Mutations in a minibinder against a bacterial Nudix hydrolase domain-containing protein

A loop arginine, with an isoleucine as its neighbour, was the most distinctive residue of the site examined on the target, a bacterial Nudix hydrolase domain-containing protein. All structures and binding effects were computational predictions, not measurements.

Target sequence: MSRDPSDRPDARTGETPLDSALNKGPVNRRVPEGDNRPRLICDDCGFIHYDNPKIVVGAVCLHEDRILLCRRAIAPRIGYWTLPAGYLELNESTEAGAAREAFEEATARIEIDRLLAVYNIPRISQVQLIYRARLLSPEVAAGEESQEVALFRWEDIPWQEIAFPSVHWALDHHRQTSGMTDFPPLGNPAGETGHY

Starting binder sequence: GRKKSFAEQSKEFLELITRAMMYAIKEGMNDLDEDLFEIFYRFLSFKETVEQYGGYNYDYVSRQINEFKDEVREALRKNGVSEEKIEELFSQ

The predicted pose of the binder on its target:
């Protein structure tokens, strides 16, 4: 489902850590003046780090009656199937982010059709925006974070190897809306919070 | 020997929790899997914070990662995993 951008190597930690005698960065949890929640604060300069939910962008990518899935090469759920998706980047529209993730994970070039669903996963502080999209070509190939990629007919979807509940929801919601050109985005199924 | 870097400690933790999550899947332990997922994503948020703001105090980072390891142990125990199996998962 999601690629964590925090897996990037930190250039400063590639050699040695900074001198531990300096307490750099917002590492102290306190309630700042005028606030009602603990935040991470830098003791040196008073900078306050506001920890916000992550926005995941992704797509159900269609070529004819087939759906693009990516087999994960990275944790969590290595070897399980998911949609191409990942964290939205700064200065990027949600549509552009979904297209970028499709290209990075599956070398897929897509045309966004519409917002299929918005899912809320509170326990892991994520909001997921899943688009319906058309593949411009069936020529797809696994990126670094995918073991393999494939186009599945509905009857061939490997349900027992789907990585996350929200992927199940997105596939079902696509099925429910197949052939429809005008509908509001769907949401979490009733009572569902994104747990297995 | 020298102290392990944040990157090395993070890799070790991610490998550990990945093994625990695979165990949970194999055993059909849904509650354990959910607990581990929450811990995993909180660790990723912590890792991002450390990387975004540069080098933290080594003792602070090391202490925080040990607390995440303790949470994994607690999740395993809470869900009935034997101490012998917990030790096996941690010993990789």

The 92-residue binder met the target mainly through helix 2. Its E34, D35 and E38 formed salt bridges with that arginine, target R123, while its F37, F40 and Y41 covered a patch that included target A75, P76 and I124. Each mutant was compared with its parent, the best design up to that point.

(1) For the binder carrying F37W and S45K, predicted association with the target was strongly disfavored relative to the parent. In helix 2, F37 had rested against target P76, R77 and F164, and S45 had only grazed target D51. The mutant could not be placed reliably and was dropped. The larger ring may have crowded the site, or the lysine may have been poorly accommodated, but the two effects could not be separated.

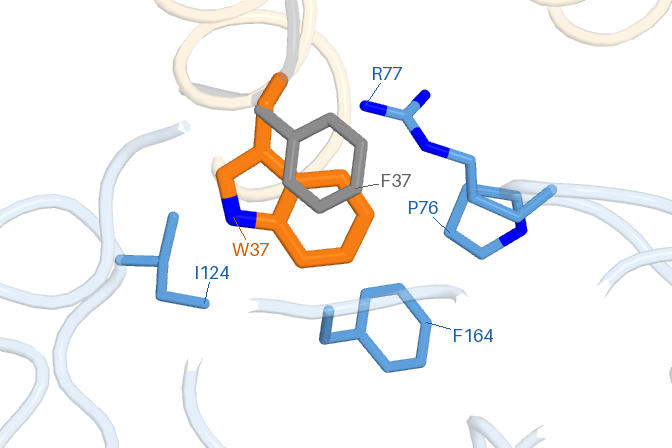
F37W laid onto the parent's pose near target P76, R77, I124 and F164, with the old side chain gray, the new one orange and target residues blue. These views use one predicted model apiece and draw its polar contacts as dashes; the text follows the consensus of the predictions, so the two can differ.

(2) In the G54D and Y56D variant, predicted recognition of the target was essentially intact. Neither loop residue had held a steady contact. The binder shifted, yet D54 still found no partner and D56 only brushed target N23, suggesting that the added charges lay too far from the surface to matter. The parent was retained.

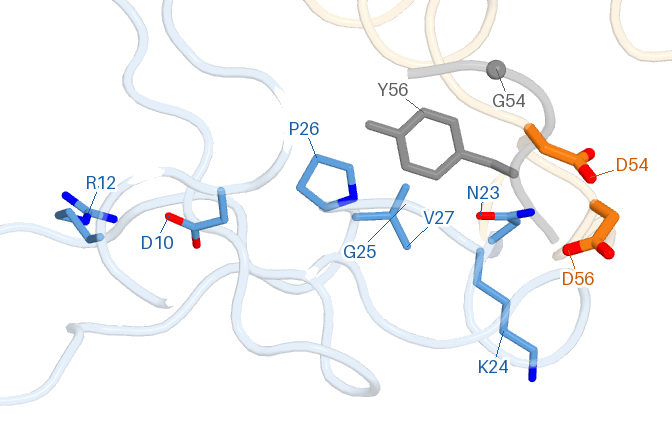
G54D and Y56D beside target D10, R12 and N23 through V27.

(3) The N30F and Y41V mutant was expected to bind far less avidly than the parent. Within helix 2, N30 had made only marginal contact with target Y196, whereas Y41 had lain against target I124. No dependable complex emerged, and the pair was discarded. A short valine probably could not reach as far as the tyrosine ring, although N30F may have contributed.

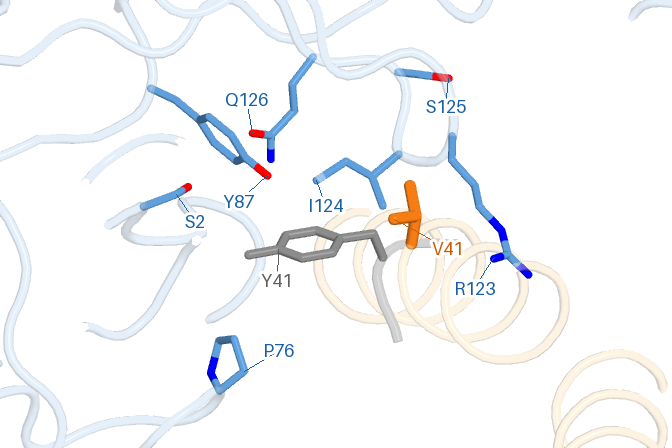
Y41V laid onto the parent's pose near target P76, Y87, I124 and Q126.

(4) The computed estimate was that E34V weakened binding. On helix 2, E34 had formed a salt bridge with target R123 and had both touched and hydrogen-bonded to target H195. Valine can supply neither polar interaction, a plausible cause, though the mutant's placement was uncertain. The parent was kept.

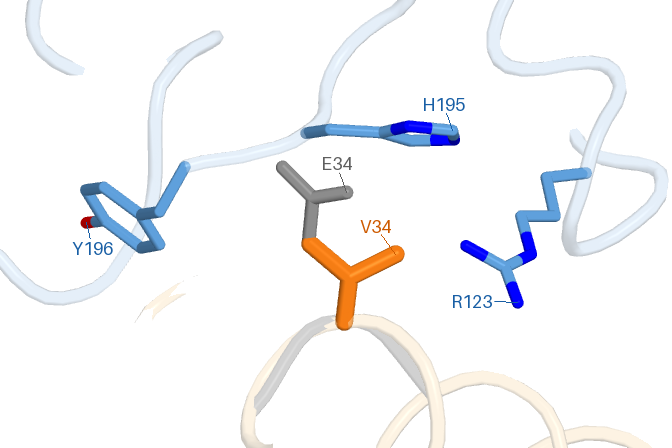
E34V laid onto the parent's pose near target R123, H195 and Y196.

(5) In short, D33L with L44I was predicted to give worse binding. Both sat on helix 2, where D33 had paired with target R77 and L44 had skimmed target D4 and S6. The mutant had no well-defined binding mode and was set aside. Removing the negative partner of R77 seemed the likelier cause, but the isoleucine was not tested alone.

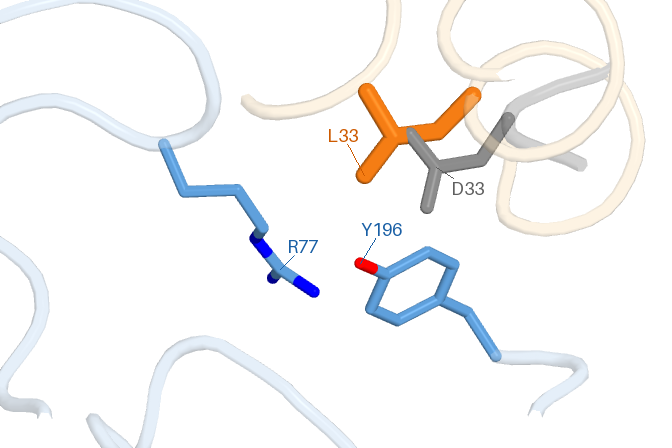
D33L with target R77 and Y196.

(6) With E38D, affinity for the target was expected to decrease. E38 had extended from helix 2 to lie along target R123 and form a salt bridge with it. Aspartate keeps the charge but is one methylene shorter and less favorable in a helix. Either difference could have mattered, and the modelled complex was too uncertain to distinguish them. Glutamate was retained.

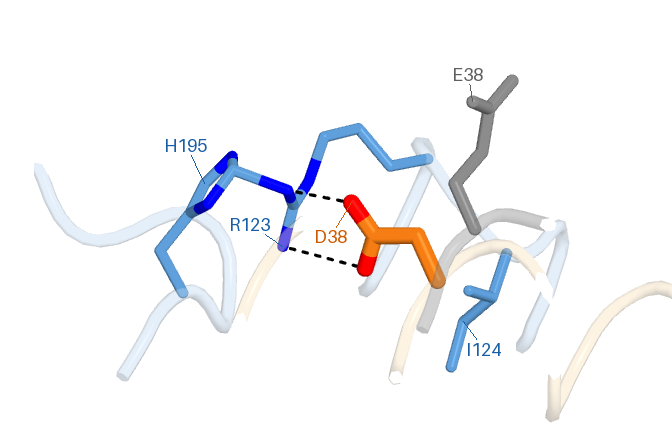
E38D with target R123, I124 and H195.

(7) For the binder carrying D35P, computed association was disfavored relative to the parent. The mutation removed a carboxylate that had paired with target R123, and no reliable arrangement was obtained. Proline also lacks the backbone amide hydrogen used in helical hydrogen bonds, so it may have distorted helix 2. It was not carried forward.

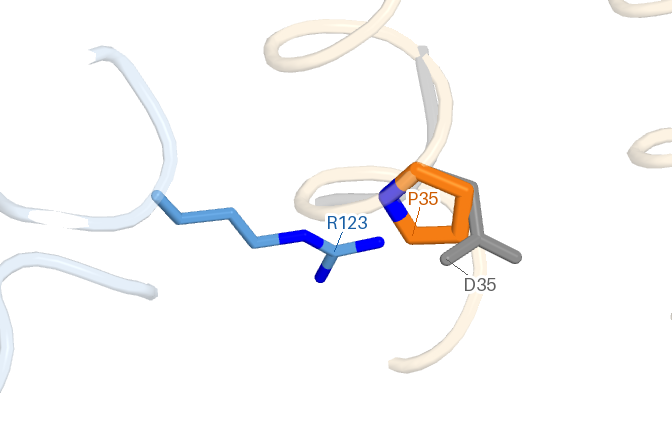
D35P laid onto the parent's pose near target R123.

(8) In the E34N variant, predicted recognition of the target was better. N34 gave up the salt bridge to target R123 and the hydrogen bond to H195, but stayed against H195 and hydrogen-bonded to the backbone of target Y196. As the binder shifted, its F37 exchanged target R77 for I124, its G55 formed a backbone hydrogen bond with target K24, and its Y56 met target G25. Given the result with valine, the position appeared to favor hydrogen bonding without requiring a charge. This mutant became the parent.

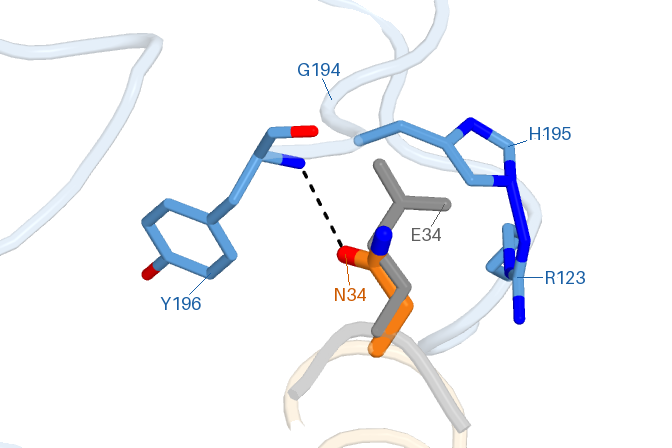
E34N with target R123, G194, H195 and Y196.

(9) The Y41W and Y53V mutant was expected to bind less avidly than the parent. Y41 had contacted target P76 and I124, while Y53, at the end of helix 2, had nestled against target P26, F47 and H49 and hydrogen-bonded to the histidine. The new contacts could not be established. Tryptophan may have been too bulky, and valine lacks both the ring and the hydroxyl, so either could have been responsible. Both tyrosines were kept.

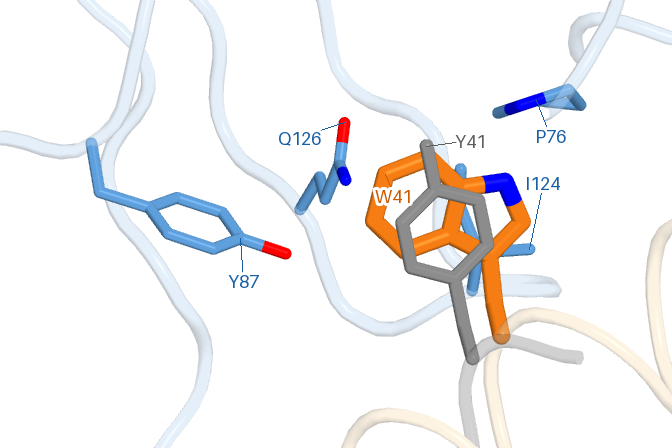
Y41W with target P76, Y87, I124 and Q126.

(10) The estimate was that M22Q with G55L strengthened predicted binding. Position 22 in helix 1 had no steady contact before or after. In the loop, the backbone hydrogen bond from G55 to target K24 gave way to one from L55 to N23, and the leucine settled against target N23 and V27. The binder moved, separating its T49 from target H49 and its Y56 from target G25 and P26. Added nonpolar contact plausibly outweighed these losses, although an indirect effect of M22Q was not excluded. Both mutations were carried forward.

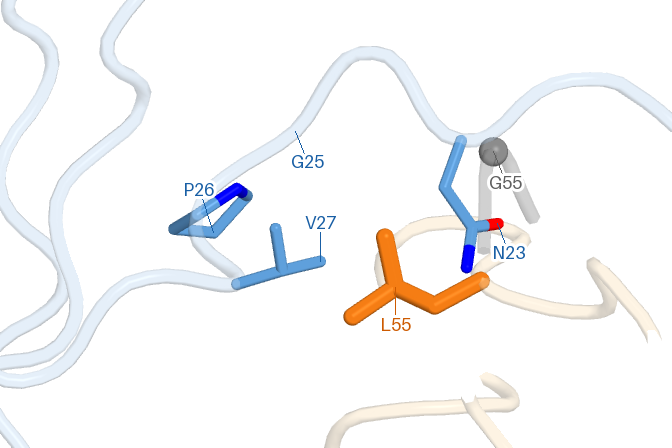
G55L with target N23, G25, P26 and V27, the old binder laid onto the new pose.

(11) In brief, F40Y with T49H was predicted to make little difference to binding. On helix 2, Y40 kept target P76 but lost A75. Where T49 had scarcely reached target L40 and H49, the new histidine contacted both, along with target P26, to whose backbone it hydrogen-bonded. With the accompanying shift, binder N57 moved from target N23 to L22, binder R63 paired with target D19, and Y41 left target P76. Gains and losses apparently balanced, and the parent stood.

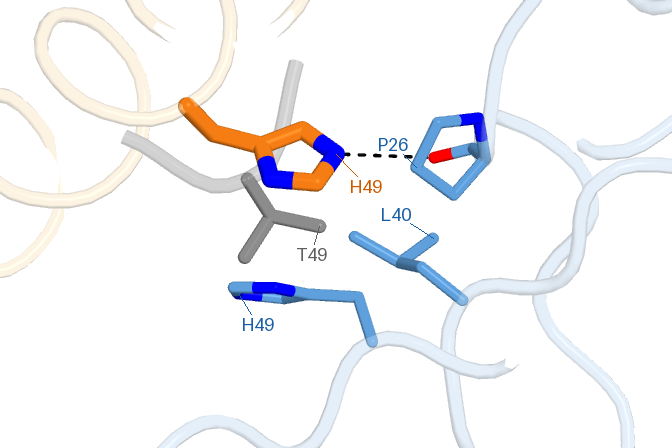
T49H with target P26, L40 and H49.

(12) With Y41N and Y56N, affinity was expected to fall. N41 still reached target I124 but no longer P76, while loop position 56 traded faint contacts with target D7 and N23 for one with A21. The repositioned binder gained a hydrogen bond from T49 to target H49. Loss of the ring at position 41 was the more plausible cause, though it was not isolated. Neither mutation was kept.

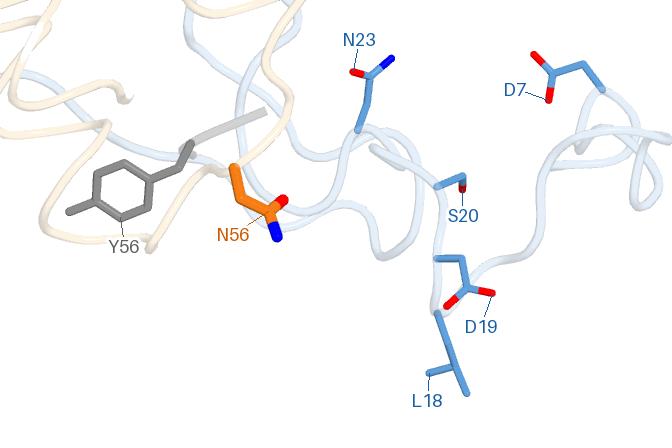
Y56N with target D7, L18, D19, S20 and N23.

(13) The R2N and L55M mutant was expected to bind much as the parent did. Position 2, in the binder's N-terminal loop, had no stable contact in either form. After a shift, M55 lay against target G25, P26 and V27, without leucine's contact and backbone hydrogen bond to N23. Either nonpolar side chain seemed able to cover V27. The parent was unchanged.

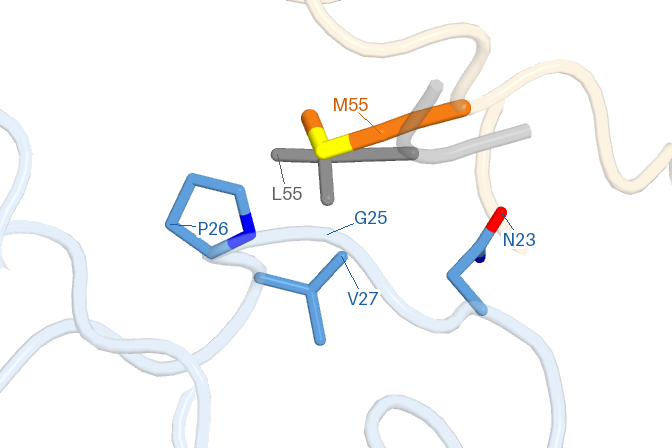
L55M with target N23, G25, P26 and V27.

(14) The computed estimate was that I25L with F37E greatly strengthened binding. In helix 1, L25 kept the contact with target R77 and added Y80. F37 had touched target P76, R77, I124 and F164; E37 retained P76, formed a salt bridge with R123, and both contacted and hydrogen-bonded to Y196. In the shifted complex, binder D33 and N34 also lay against Y196, while D35 and E38 lost their salt bridges to R123. Glutamate may have suited this position by engaging the arginine and the target's terminal tyrosine together, but its share of the gain was not separated from that of I25L. Both mutations entered the parent.

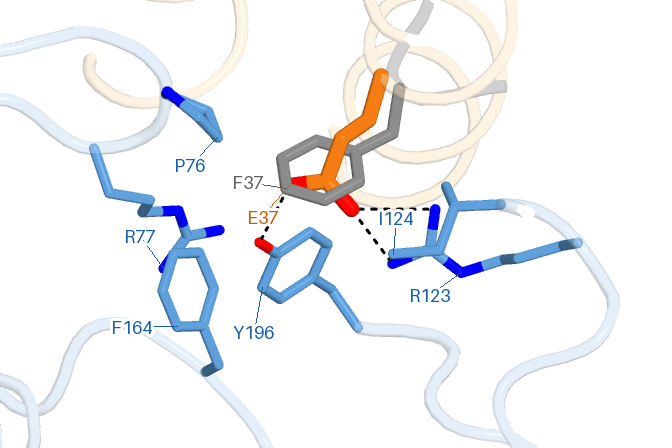
F37E with target P76, R77, R123, I124, F164 and Y196.

(15) In short, L25P with N34S was predicted to give far worse binding. P25 lost leucine's contacts with target R77 and Y80. S34 preserved the contact with target H195 and the hydrogen bond to the Y196 backbone, but no longer rested against that tyrosine. The binder shifted, its E37 moving from target P76 to I124 and its E38 regaining the salt bridge to R123. Disruption of helix 1 by proline was a likely explanation, with a possible contribution from the smaller serine. The pair was rejected.

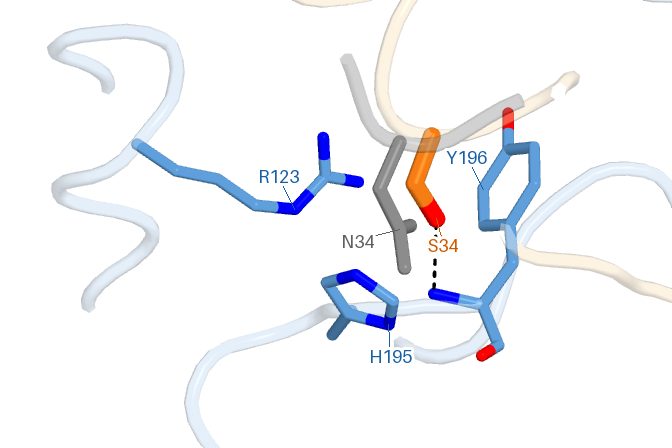
N34S with target R123, H195 and Y196.

(16) With Y41K, affinity was expected to drop sharply. The tyrosine had spanned target P76 and I124, and the mutant could not be positioned with confidence. This single mutation isolated position 41 and suggested that a flexible, charged side chain was a poor substitute for a ring on that nonpolar patch. Y41 was retained.

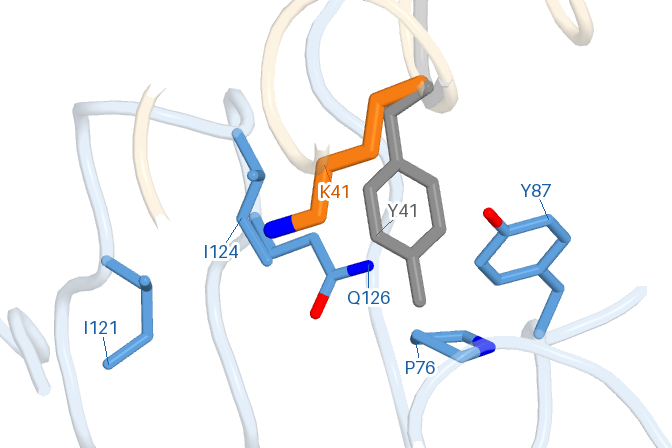
Y41K laid onto the parent's pose near target P76, Y87, I121, I124 and Q126.

(17) For the binder carrying F40Y, predicted association was on par with the parent. F40 had covered target A75 and P76, whereas Y40 touched only A75 after a shift. As in mutant 11, the added hydroxyl found no hydrogen-bonding partner on the target and appeared to be merely tolerated. Phenylalanine was kept.

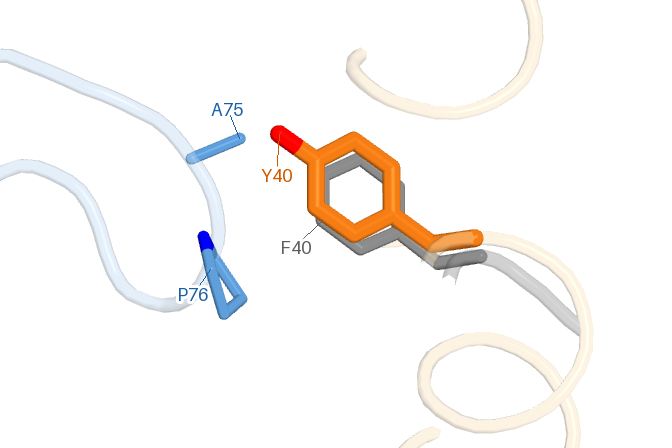
F40Y with target A75 and P76.

The best design overall was mutant 14, which carried M22Q, I25L, E34N, F37E and G55L. Its predicted binding was far better than that of the starting binder, and its interface was modelled with confidence.

Final binder sequence: GRKKSFAEQSKEFLELITRAMQYALKEGMNDLDNDLEEIFYRFLSFKETVEQYGLYNYDYVSRQINEFKDEVREALRKNGVSEEKIEELFSQ

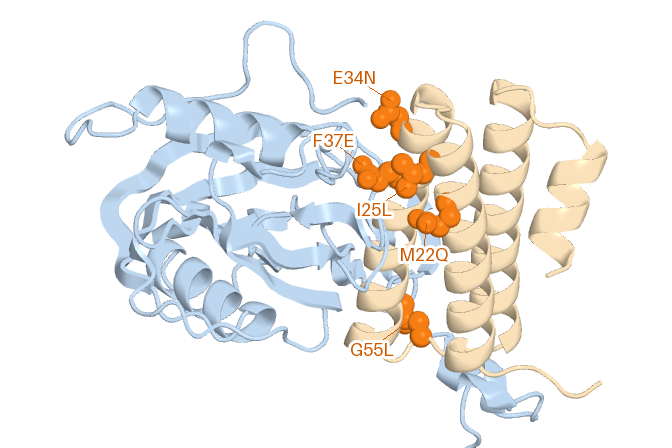
The final complex, with the target pale blue, the binder pale orange and the side chains that differ from the start as orange spheres.

The predictions favored a binder whose helix 2 began with polar side chains: an acid at 33 for target R77, asparagine at 34 for H195 and the Y196 backbone, glutamate at 37 for R123 and Y196, and glutamate over aspartate at 38 beside R123. Further along they favored aromatic rings, with phenylalanine or tyrosine at 40 near target A75 and P76, and tyrosine at 41 across P76 and I124. The best design also kept E48 paired with target K54 and Y53 against P26, F47 and H49, though neither was tested alone. On the flanks, the preferred designs had leucine at 25 against target R77 and Y80, and leucine or methionine at 55 against V27. The evidence at 25, 37 and 55 came only from paired mutations.

The predictions argued against proline in the contacting helices, valine at 34 and, less certainly, leucine at 33 or tryptophan at 37. Most consistently, they disfavored replacing binder Y41, since every mutant lacking it had weaker predicted binding.